User: The target is a hemerythrin-like domain-containing protein from Alphaproteobacteria.

Target sequence: MTKELSWKASFETGHSTIDEQHRGLVDSMRNISACMGGKKALEQCLEFRDLMKQHFNDEDEILDQANFPRRAQHLKDHRESMEKFDAIFSECGEACTKSKDVSCIDDLSYLLFDHFLRGDLDFKSYLQTKNLAGDKA

Starting nanobody, numbered sequentially along the chain: QVQLQESGGGLVQAGGSLRLSCAASGSSVSDLNIGWYRQAPGKQREFVAISGFYLTDYAGSVKGRFTISRDNAKNTVYLQMNSLEPEDTAVYYCNVLRNLRQYWGQGTQVTVSA

Here is the predicted structure of the unmutated complex.
């Protein structure tokens, strides 16, 4: 089974801010891929990092305001994801301007995919339950 | 186009060991980010382990018990699973991420009996 990493309806949480940010992260990863081997690749990687960090902060706040029972685990997962990003980027960030080798992108895209998978069971279902009772309590 | 074939699944007693293999074709495993995911009946597919270029990582629930490794000569990635528990029962899939595309194998069943 072959599946391109792209925005899909199955990635939607039902929360408009989270879903928009998820789409932006996928688009940002595609921008890195399009720029590999060129002068802008480093800047695109750093932009992705900033978007990912901001998304995790916003998601953490949304989960906190919703009183999501497992929000502490999500905070830990987000911190660990940022640490993994920084570890990968420290090895390959400069090299991405000199080579179209996708090794860096492949490892970075794992972090994004893992985030989508970890979100589906716990907080997607929880947020949808809150949305059925009405948005914004 | 990368193609993946898992093997090595089976029935094993709790506490036992099993080694899964993922044979790749269409590309060398030395050029791939390869991982293992698993899916128990009625559950979402979950991450198990990844062997990337700059990162080797494990799910917390398997860390210390499972080891991912590569054999470039055989173009194969292995998942060595030790100290198996009934909660490890699932279909195990190998997965490649390459240039924003995912490639999945067909899965191999692992069943851990008490």
């Amino acid at each position: 089974m072959t599946k391109e990493l792209s925005w899909k309806a199955s990635f939607e949480t039902g929360h408009s801010t989270i879903d928009e940010q998820h789409r932006g992260l996928v688009d940002s990863m595609r921008n890195i891929s399009a720029c590999m081997g060129g002068k802008k690749a480093l800047e695109q990687c750093l932009e992705f990092r900033d978007l990912m960090k901001q998304h995790f902060n916003d998601e953490d706040e949304i989960l906190d305001q919703a009183n999501f029972p497992r929000r502490a685990q999500h905070l830990k997962d987000h911190r660990e994801s940022m640490e993994k990003f920084d570890a990968i980027f420290s090895e390959c960030g400069e090299a991405c301007t000199k080579s179209k080798d996708v090794s860096c992108i492949d490892d970075l895209s794992y972090l994004l995919f893992d985030h989508f998978l970890r979100g589906d069971l716990d907080f997607k279902s929880y947020l949808q339950t809150k949305n059925l009772a009405g948005d914004k309590a | 186009q990368v193609q993946l074939q898992e093997s090595g699944g089976g029935l094993v007693q709790a506490g036992g060991s099993l080694r899964l293999s993922c044979a790749a074709s269409g590309s060398s495993v030395s050029d791939l980010n390869i991982g293992w995911y698993r899916q128990a009946p009625g559950k979402q597919r979950e991450f198990v382990a990844i062997s990337g270029f700059y990162l080797t990582d494990y799910a917390g629930s398997v860390k210390g018990r499972f080891t991912i490794s590569r054999d470039n000569a055989k173009n194969t990635v292995y998942l060595q699973m030790n100290s198996l528990e009934p909660e490890d029962t699932a279909v195990y899939y190998c997965n490649v991420l390459r240039n924003l595309r995912q490639y999945w194998g067909q899965g191999t069943q692992v069943t851990v009996s008490a």

Reply: All structures and effects discussed here come from computation rather than experiment.

User: Is the p.Tyr54Gln variant a stronger binder?

Reply: No, it is predicted to be much weaker. In the nanobody's CDR2, Tyr54 rests against target Ile88, Glu91, Cys92, Ser103 and Cys104, and its backbone hydrogen-bonds to Asp107. Glutamine yields no reliable bound structure, perhaps because it cannot cover that patch as a broad ring does.

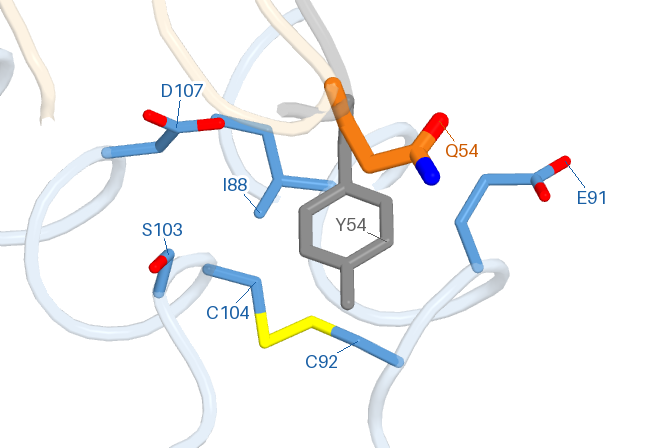
Substitution p.Tyr54Gln near target Ile88, Glu91, Cys92 and Asp107, with the old side chain gray, the new one orange and target residues blue. The close-ups each come from a single predicted structure, whose polar contacts are dashed; only those that persist from model to model count as bonds in the text.

User: Would you expect p.Leu97Pro to destabilise the complex?

Reply: Yes, it is likely to be severely destabilised. Leu97 in CDR3 lies against target Ser109 and Tyr110, whereas the proline candidate cannot be placed with confidence. Proline has less reach and restricts the backbone, so it may distort the loop.

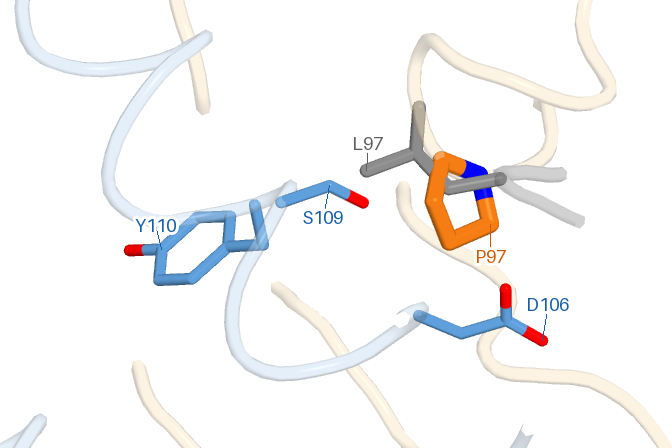
Substitution p.Leu97Pro, overlaid on the reference pose, with target Asp106, Ser109 and Tyr110.

User: Does the p.Phe53Arg/p.Arg98Gln variant lose affinity?

Reply: Yes, the predicted loss is large. Phe53 in CDR2 contacts target Ser103 and Asp107, while Arg98 in CDR3 only grazes target Val102 and Asp106. No dependable pose emerges with both replaced, and neither substitution can be singled out as the cause.

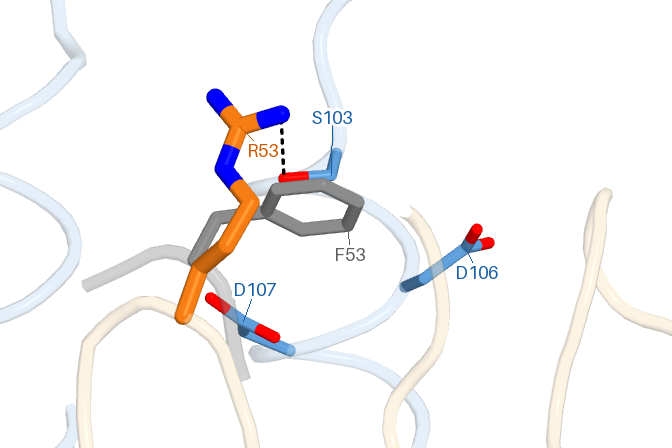
Substitution p.Phe53Arg beside target Ser103, Asp106 and Asp107.

User: Would you expect p.Leu55Phe to help this binder engage the target?

Reply: No, it should hinder engagement. Leu55 in CDR2 touches target Ile88 and Tyr110, and phenylalanine adds Asp107 and Leu111. Binder Tyr37 gains a hydrogen bond to target Asp114, but binder Leu100 loses contact with target Met29. The bulkier ring may shift how the nanobody sits.

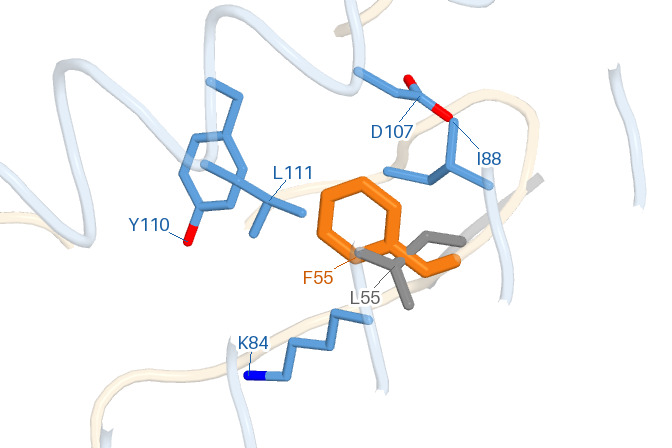
Substitution p.Leu55Phe among target Ile88, Asp107, Tyr110 and Leu111.

User: Is the p.Tyr54His variant a stronger binder?

Reply: No, it is modelled as weaker. Histidine keeps the backbone bond to target Asp107 and hydrogen-bonds to Glu91, but gives up tyrosine's contacts with Ile88 and Ser103. Since it fares less badly than glutamine, a ring seems useful here, preferably a large one.

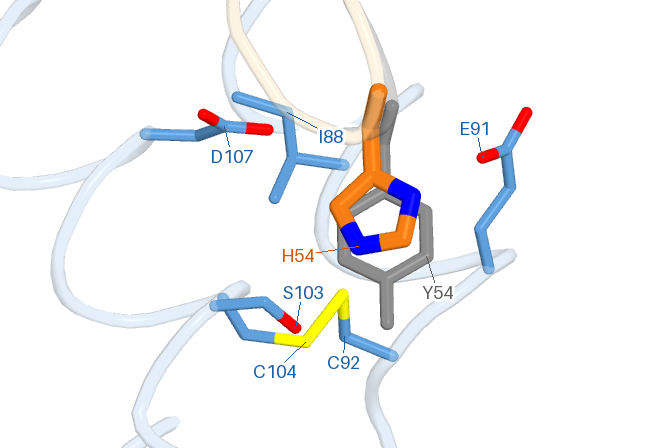
Substitution p.Tyr54His with target Ile88, Glu91, Cys92, Ser103 and Asp107.

User: Would you expect p.Gln102Gly to destabilise the complex?

Reply: Yes, marked destabilisation is likely. Gln102 in CDR3 pairs its backbone with that of target Lys3 and leans on Phe113. The glycine candidate has no trustworthy pose. Removing the side chain may both sacrifice packing and leave the backbone too flexible to pair well.

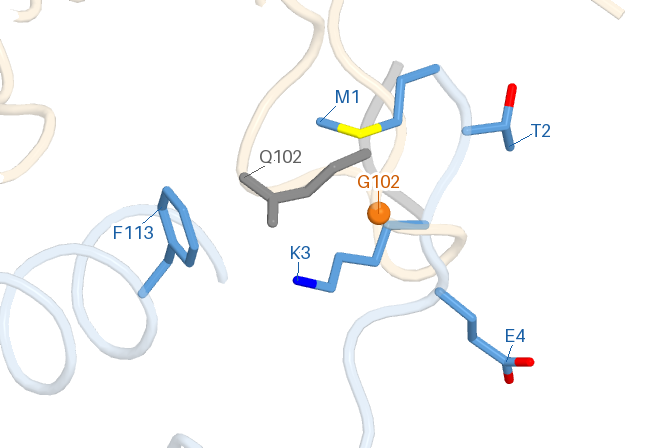
Substitution p.Gln102Gly, overlaid on the reference pose, near target Lys3 and Phe113.

User: Does the p.Gly52Leu/p.Tyr54Met variant lose affinity?

Reply: Yes, a great deal of predicted affinity is lost, and the binding pose becomes uncertain. Gly52 in CDR2 just brushes target Asp107, so leucine may crowd the loop, while methionine removes the ring lying against target Ile88 and Cys92. Either or both could be responsible.

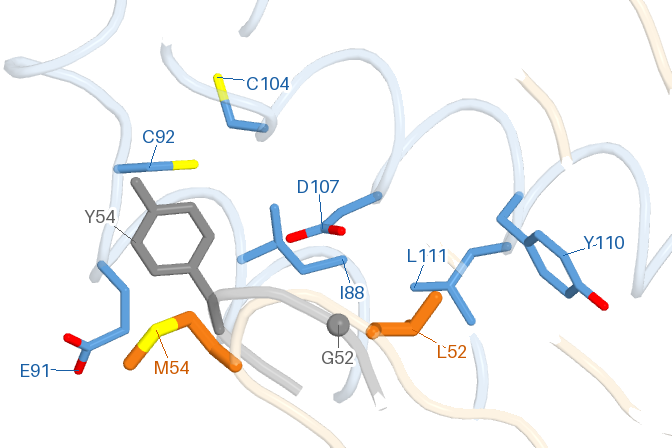
Substitutions p.Gly52Leu/p.Tyr54Met near target Ile88, Cys92, Asp107 and Tyr110.

User: Would you expect p.Phe53Lys to help this binder engage the target?

Reply: Yes, it should help, and this candidate becomes the reference. Like phenylalanine, lysine touches target Ser103 and keeps a backbone bond to Asp107. New hydrogen bonds join binder Asp31's backbone to target Ser103, and binder Tyr54 to target Asp101.

A positive charge may suit this aspartate-rich surface, although Lys53 forms no salt bridge here. Arginine's poor showing came alongside another substitution, so it does not settle whether charge matters.

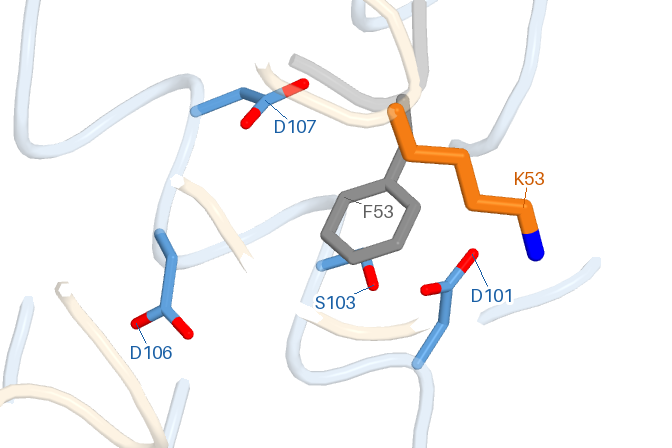
Substitution p.Phe53Lys near target Asp101, Ser103, Asp106 and Asp107.

User: Is the p.Gln102Phe variant a stronger binder?

Reply: No, it is predicted to bind about as well, so the reference stays. The residue's backbone pairing moves from target Lys3 to Leu5, and the ring meets Leu5 and Phe113. Meanwhile, binder Leu100 loses its own backbone bond to target Leu5 and its contact with Ile105. The gains and losses may cancel.

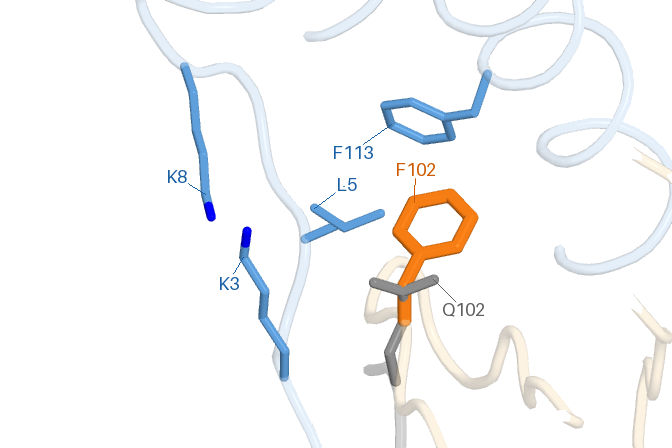
Substitution p.Gln102Phe with target Lys3, Leu5 and Phe113.

User: Would you expect p.Lys53Met to destabilise the complex?

Reply: Yes, it is likely to be much less stable. Methionine retains lysine's contacts with target Ser103 and Asp107, but the hydrogen bonds that binder Asp31 and Tyr54 gained with lysine disappear. Methionine is similarly long but uncharged, which suggests that lysine's charged tip matters.

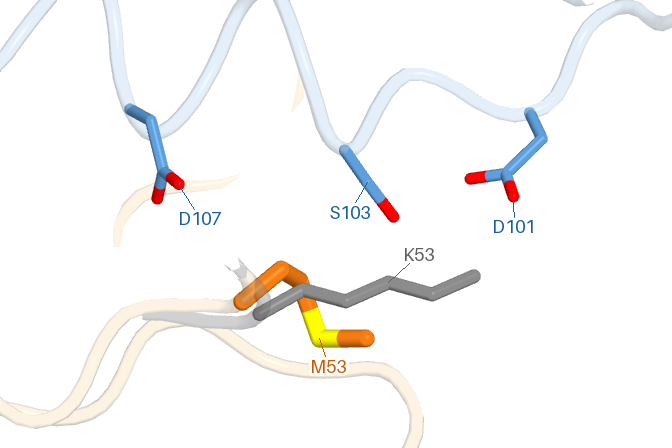
Substitution p.Lys53Met beside target Asp101, Ser103 and Asp107.

User: Does the p.Arg98His variant lose affinity?

Reply: No, it gains predicted affinity and becomes the reference, keeping Lys53. Arginine rests on target Val102, whereas histidine hydrogen-bonds to Asp106. The compact polar ring may fit this spot better, even though binder Asp57 and Trp104 lose packing against target Tyr110 and Met1, respectively.

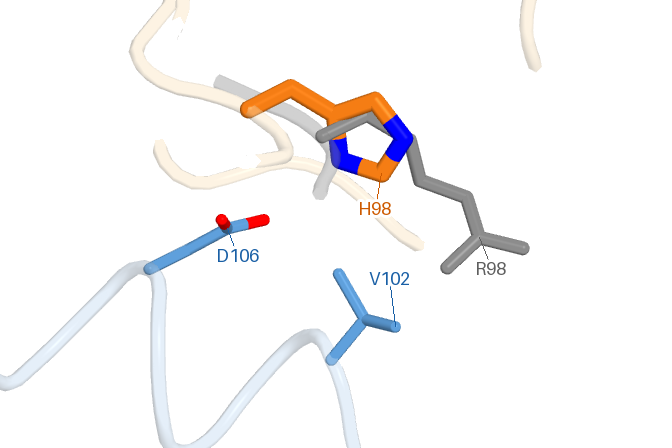
Substitution p.Arg98His next to target Val102 and Asp106.

User: Would you expect p.Leu97Ile/p.Gln102Phe to help this binder engage the target?

Reply: No, predicted engagement seems unaffected, and neither substitution is kept. Isoleucine preserves leucine's contact with target Tyr110 and adds Phe113. Phenylalanine again moves the backbone pairing from target Lys3 to Leu5, and touches Leu5, Trp7 and Phe113. Binder Asp57 loses its hydrogen bond to target Tyr110. Despite the extra nonpolar contact, there is no net benefit.

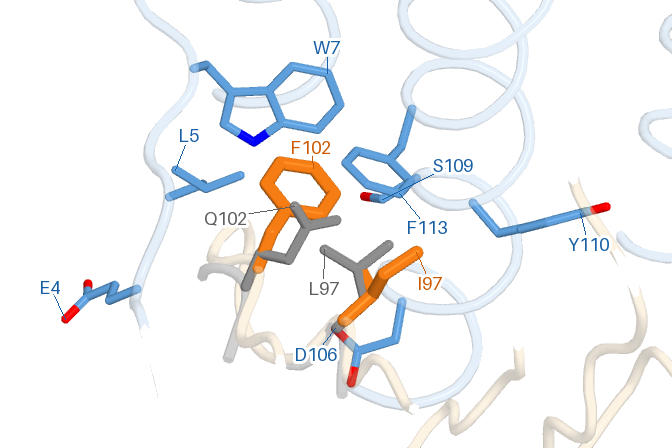
Substitutions p.Leu97Ile/p.Gln102Phe with target Leu5, Trp7, Tyr110 and Phe113.

User: Is the p.Asn95Ser/p.Gln102Phe variant a stronger binder?

Reply: Yes, it is predicted to be stronger, and both substitutions join Lys53 and His98 in the reference. Neither asparagine nor serine at position 95, at the base of CDR3, steadily contacts the target. Phe102 pairs with target Leu5's backbone and nestles against Leu5, Phe113 and Leu117. Framework Leu4 and Tyr37 gain hydrogen bonds to target Thr2 and Asp114, respectively.

Phe102 brought no gain in earlier candidates, so the smaller serine may help the loop settle. Without a candidate changing only position 95, however, the credit belongs to the pair.

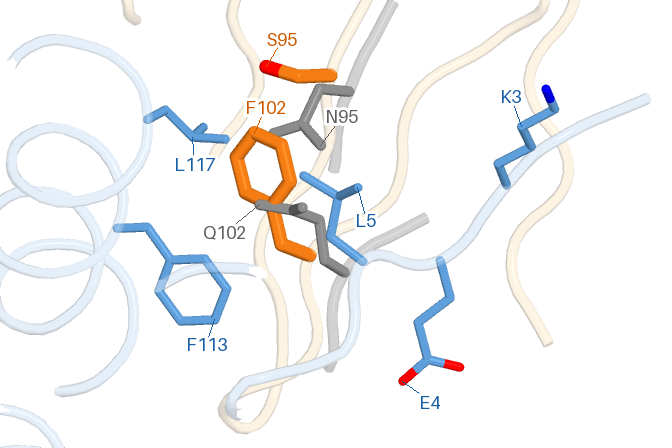
Substitutions p.Asn95Ser/p.Gln102Phe with target Lys3, Leu5, Phe113 and Leu117.

User: Would you expect p.Asn33Ala/p.His98Arg to destabilise the complex?

Reply: Yes, substantial destabilisation is likely. Asn33 in CDR1 hydrogen-bonds to target Asp107, while alanine merely touches Asp106 and Tyr110. His98 makes only glancing contact in this reference, and arginine forms a salt bridge with target Asp106. Binder Lys53 gains another with target Asp101, but binder Tyr54 loses its hold on that residue. The new charge pairs apparently cannot offset the losses.

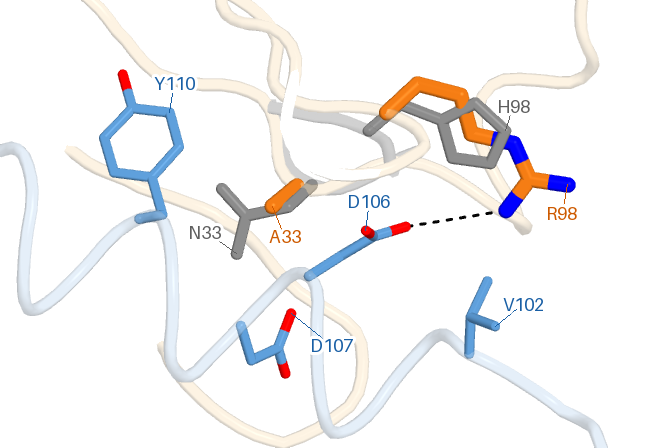
Substitutions p.Asn33Ala/p.His98Arg near target Val102, Asp106, Asp107 and Tyr110.

User: Does the variant with p.Asn33Ala alone lose affinity?

Reply: Yes, predicted affinity falls sharply. The hydrogen bond to target Asp107 gives way to simple contact with Asp106. This substitution is thus enough for a large loss without Arg98, probably because alanine's methyl group cannot donate a hydrogen bond to the carboxylate.

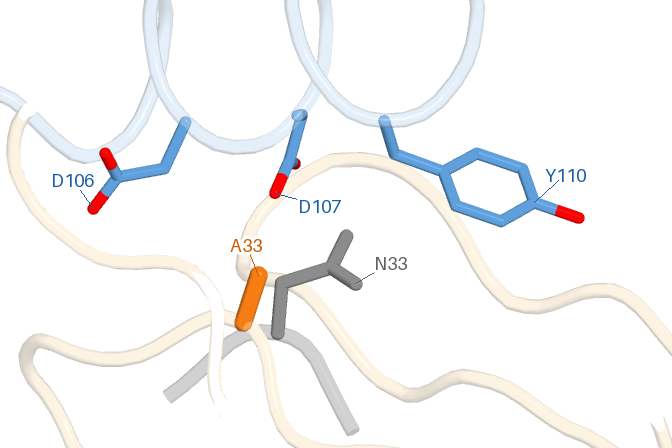
Substitution p.Asn33Ala beside target Asp106, Asp107 and Tyr110.

User: Which candidate is best overall?

Reply: The one carrying p.Phe53Lys/p.Asn95Ser/p.Arg98His/p.Gln102Phe, which is predicted to bind far better than the starting nanobody.

Its sequence is: QVQLQESGGGLVQAGGSLRLSCAASGSSVSDLNIGWYRQAPGKQREFVAISGKYLTDYAGSVKGRFTISRDNAKNTVYLQMNSLEPEDTAVYYCSVLHNLRFYWGQGTQVTVSA

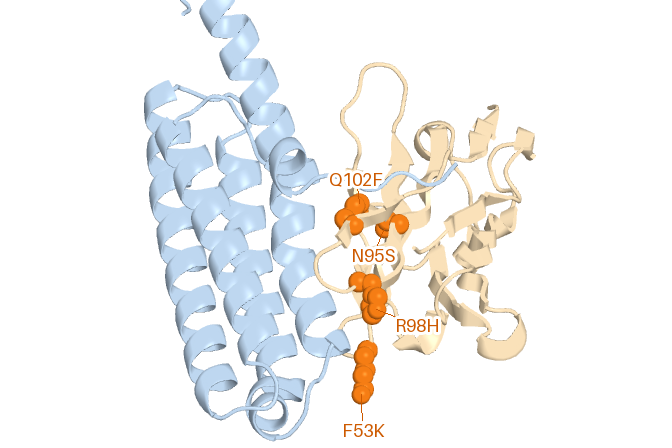
The final complex, with the target pale blue, the binder pale orange and side chains that differ from the start as orange spheres.

User: What does this target want from a binder?

Reply: The predictions favor a hydrogen-bond network around target Asp107, supplied by binder Asn33 and the backbones of residues 53 and 54. They prefer lysine at 53, near the target's aspartates, and tyrosine at 54, covering target Ile88, Glu91 and Cys92. Moderately sized aliphatic residues suit target Tyr110: leucine at 55 and leucine at 97, where isoleucine appears tolerated. Binder Asp57 adds a salt bridge to target Lys84, though no candidate tests it.

In CDR3, they favor histidine at 98, near target Asp106, and backbone pairing with the target's N-terminal stretch. Phenylalanine at 102 fits the nonpolar patch of target Leu5, Phe113 and Leu117, with a gain seen only alongside Ser95.

They disfavor alanine at 33, methionine at 53, smaller side chains at 54, phenylalanine at 55, proline at 97 and glycine at 102. Extra contacts or salt bridges are no guarantee of better predicted binding, especially when existing hydrogen bonds are lost.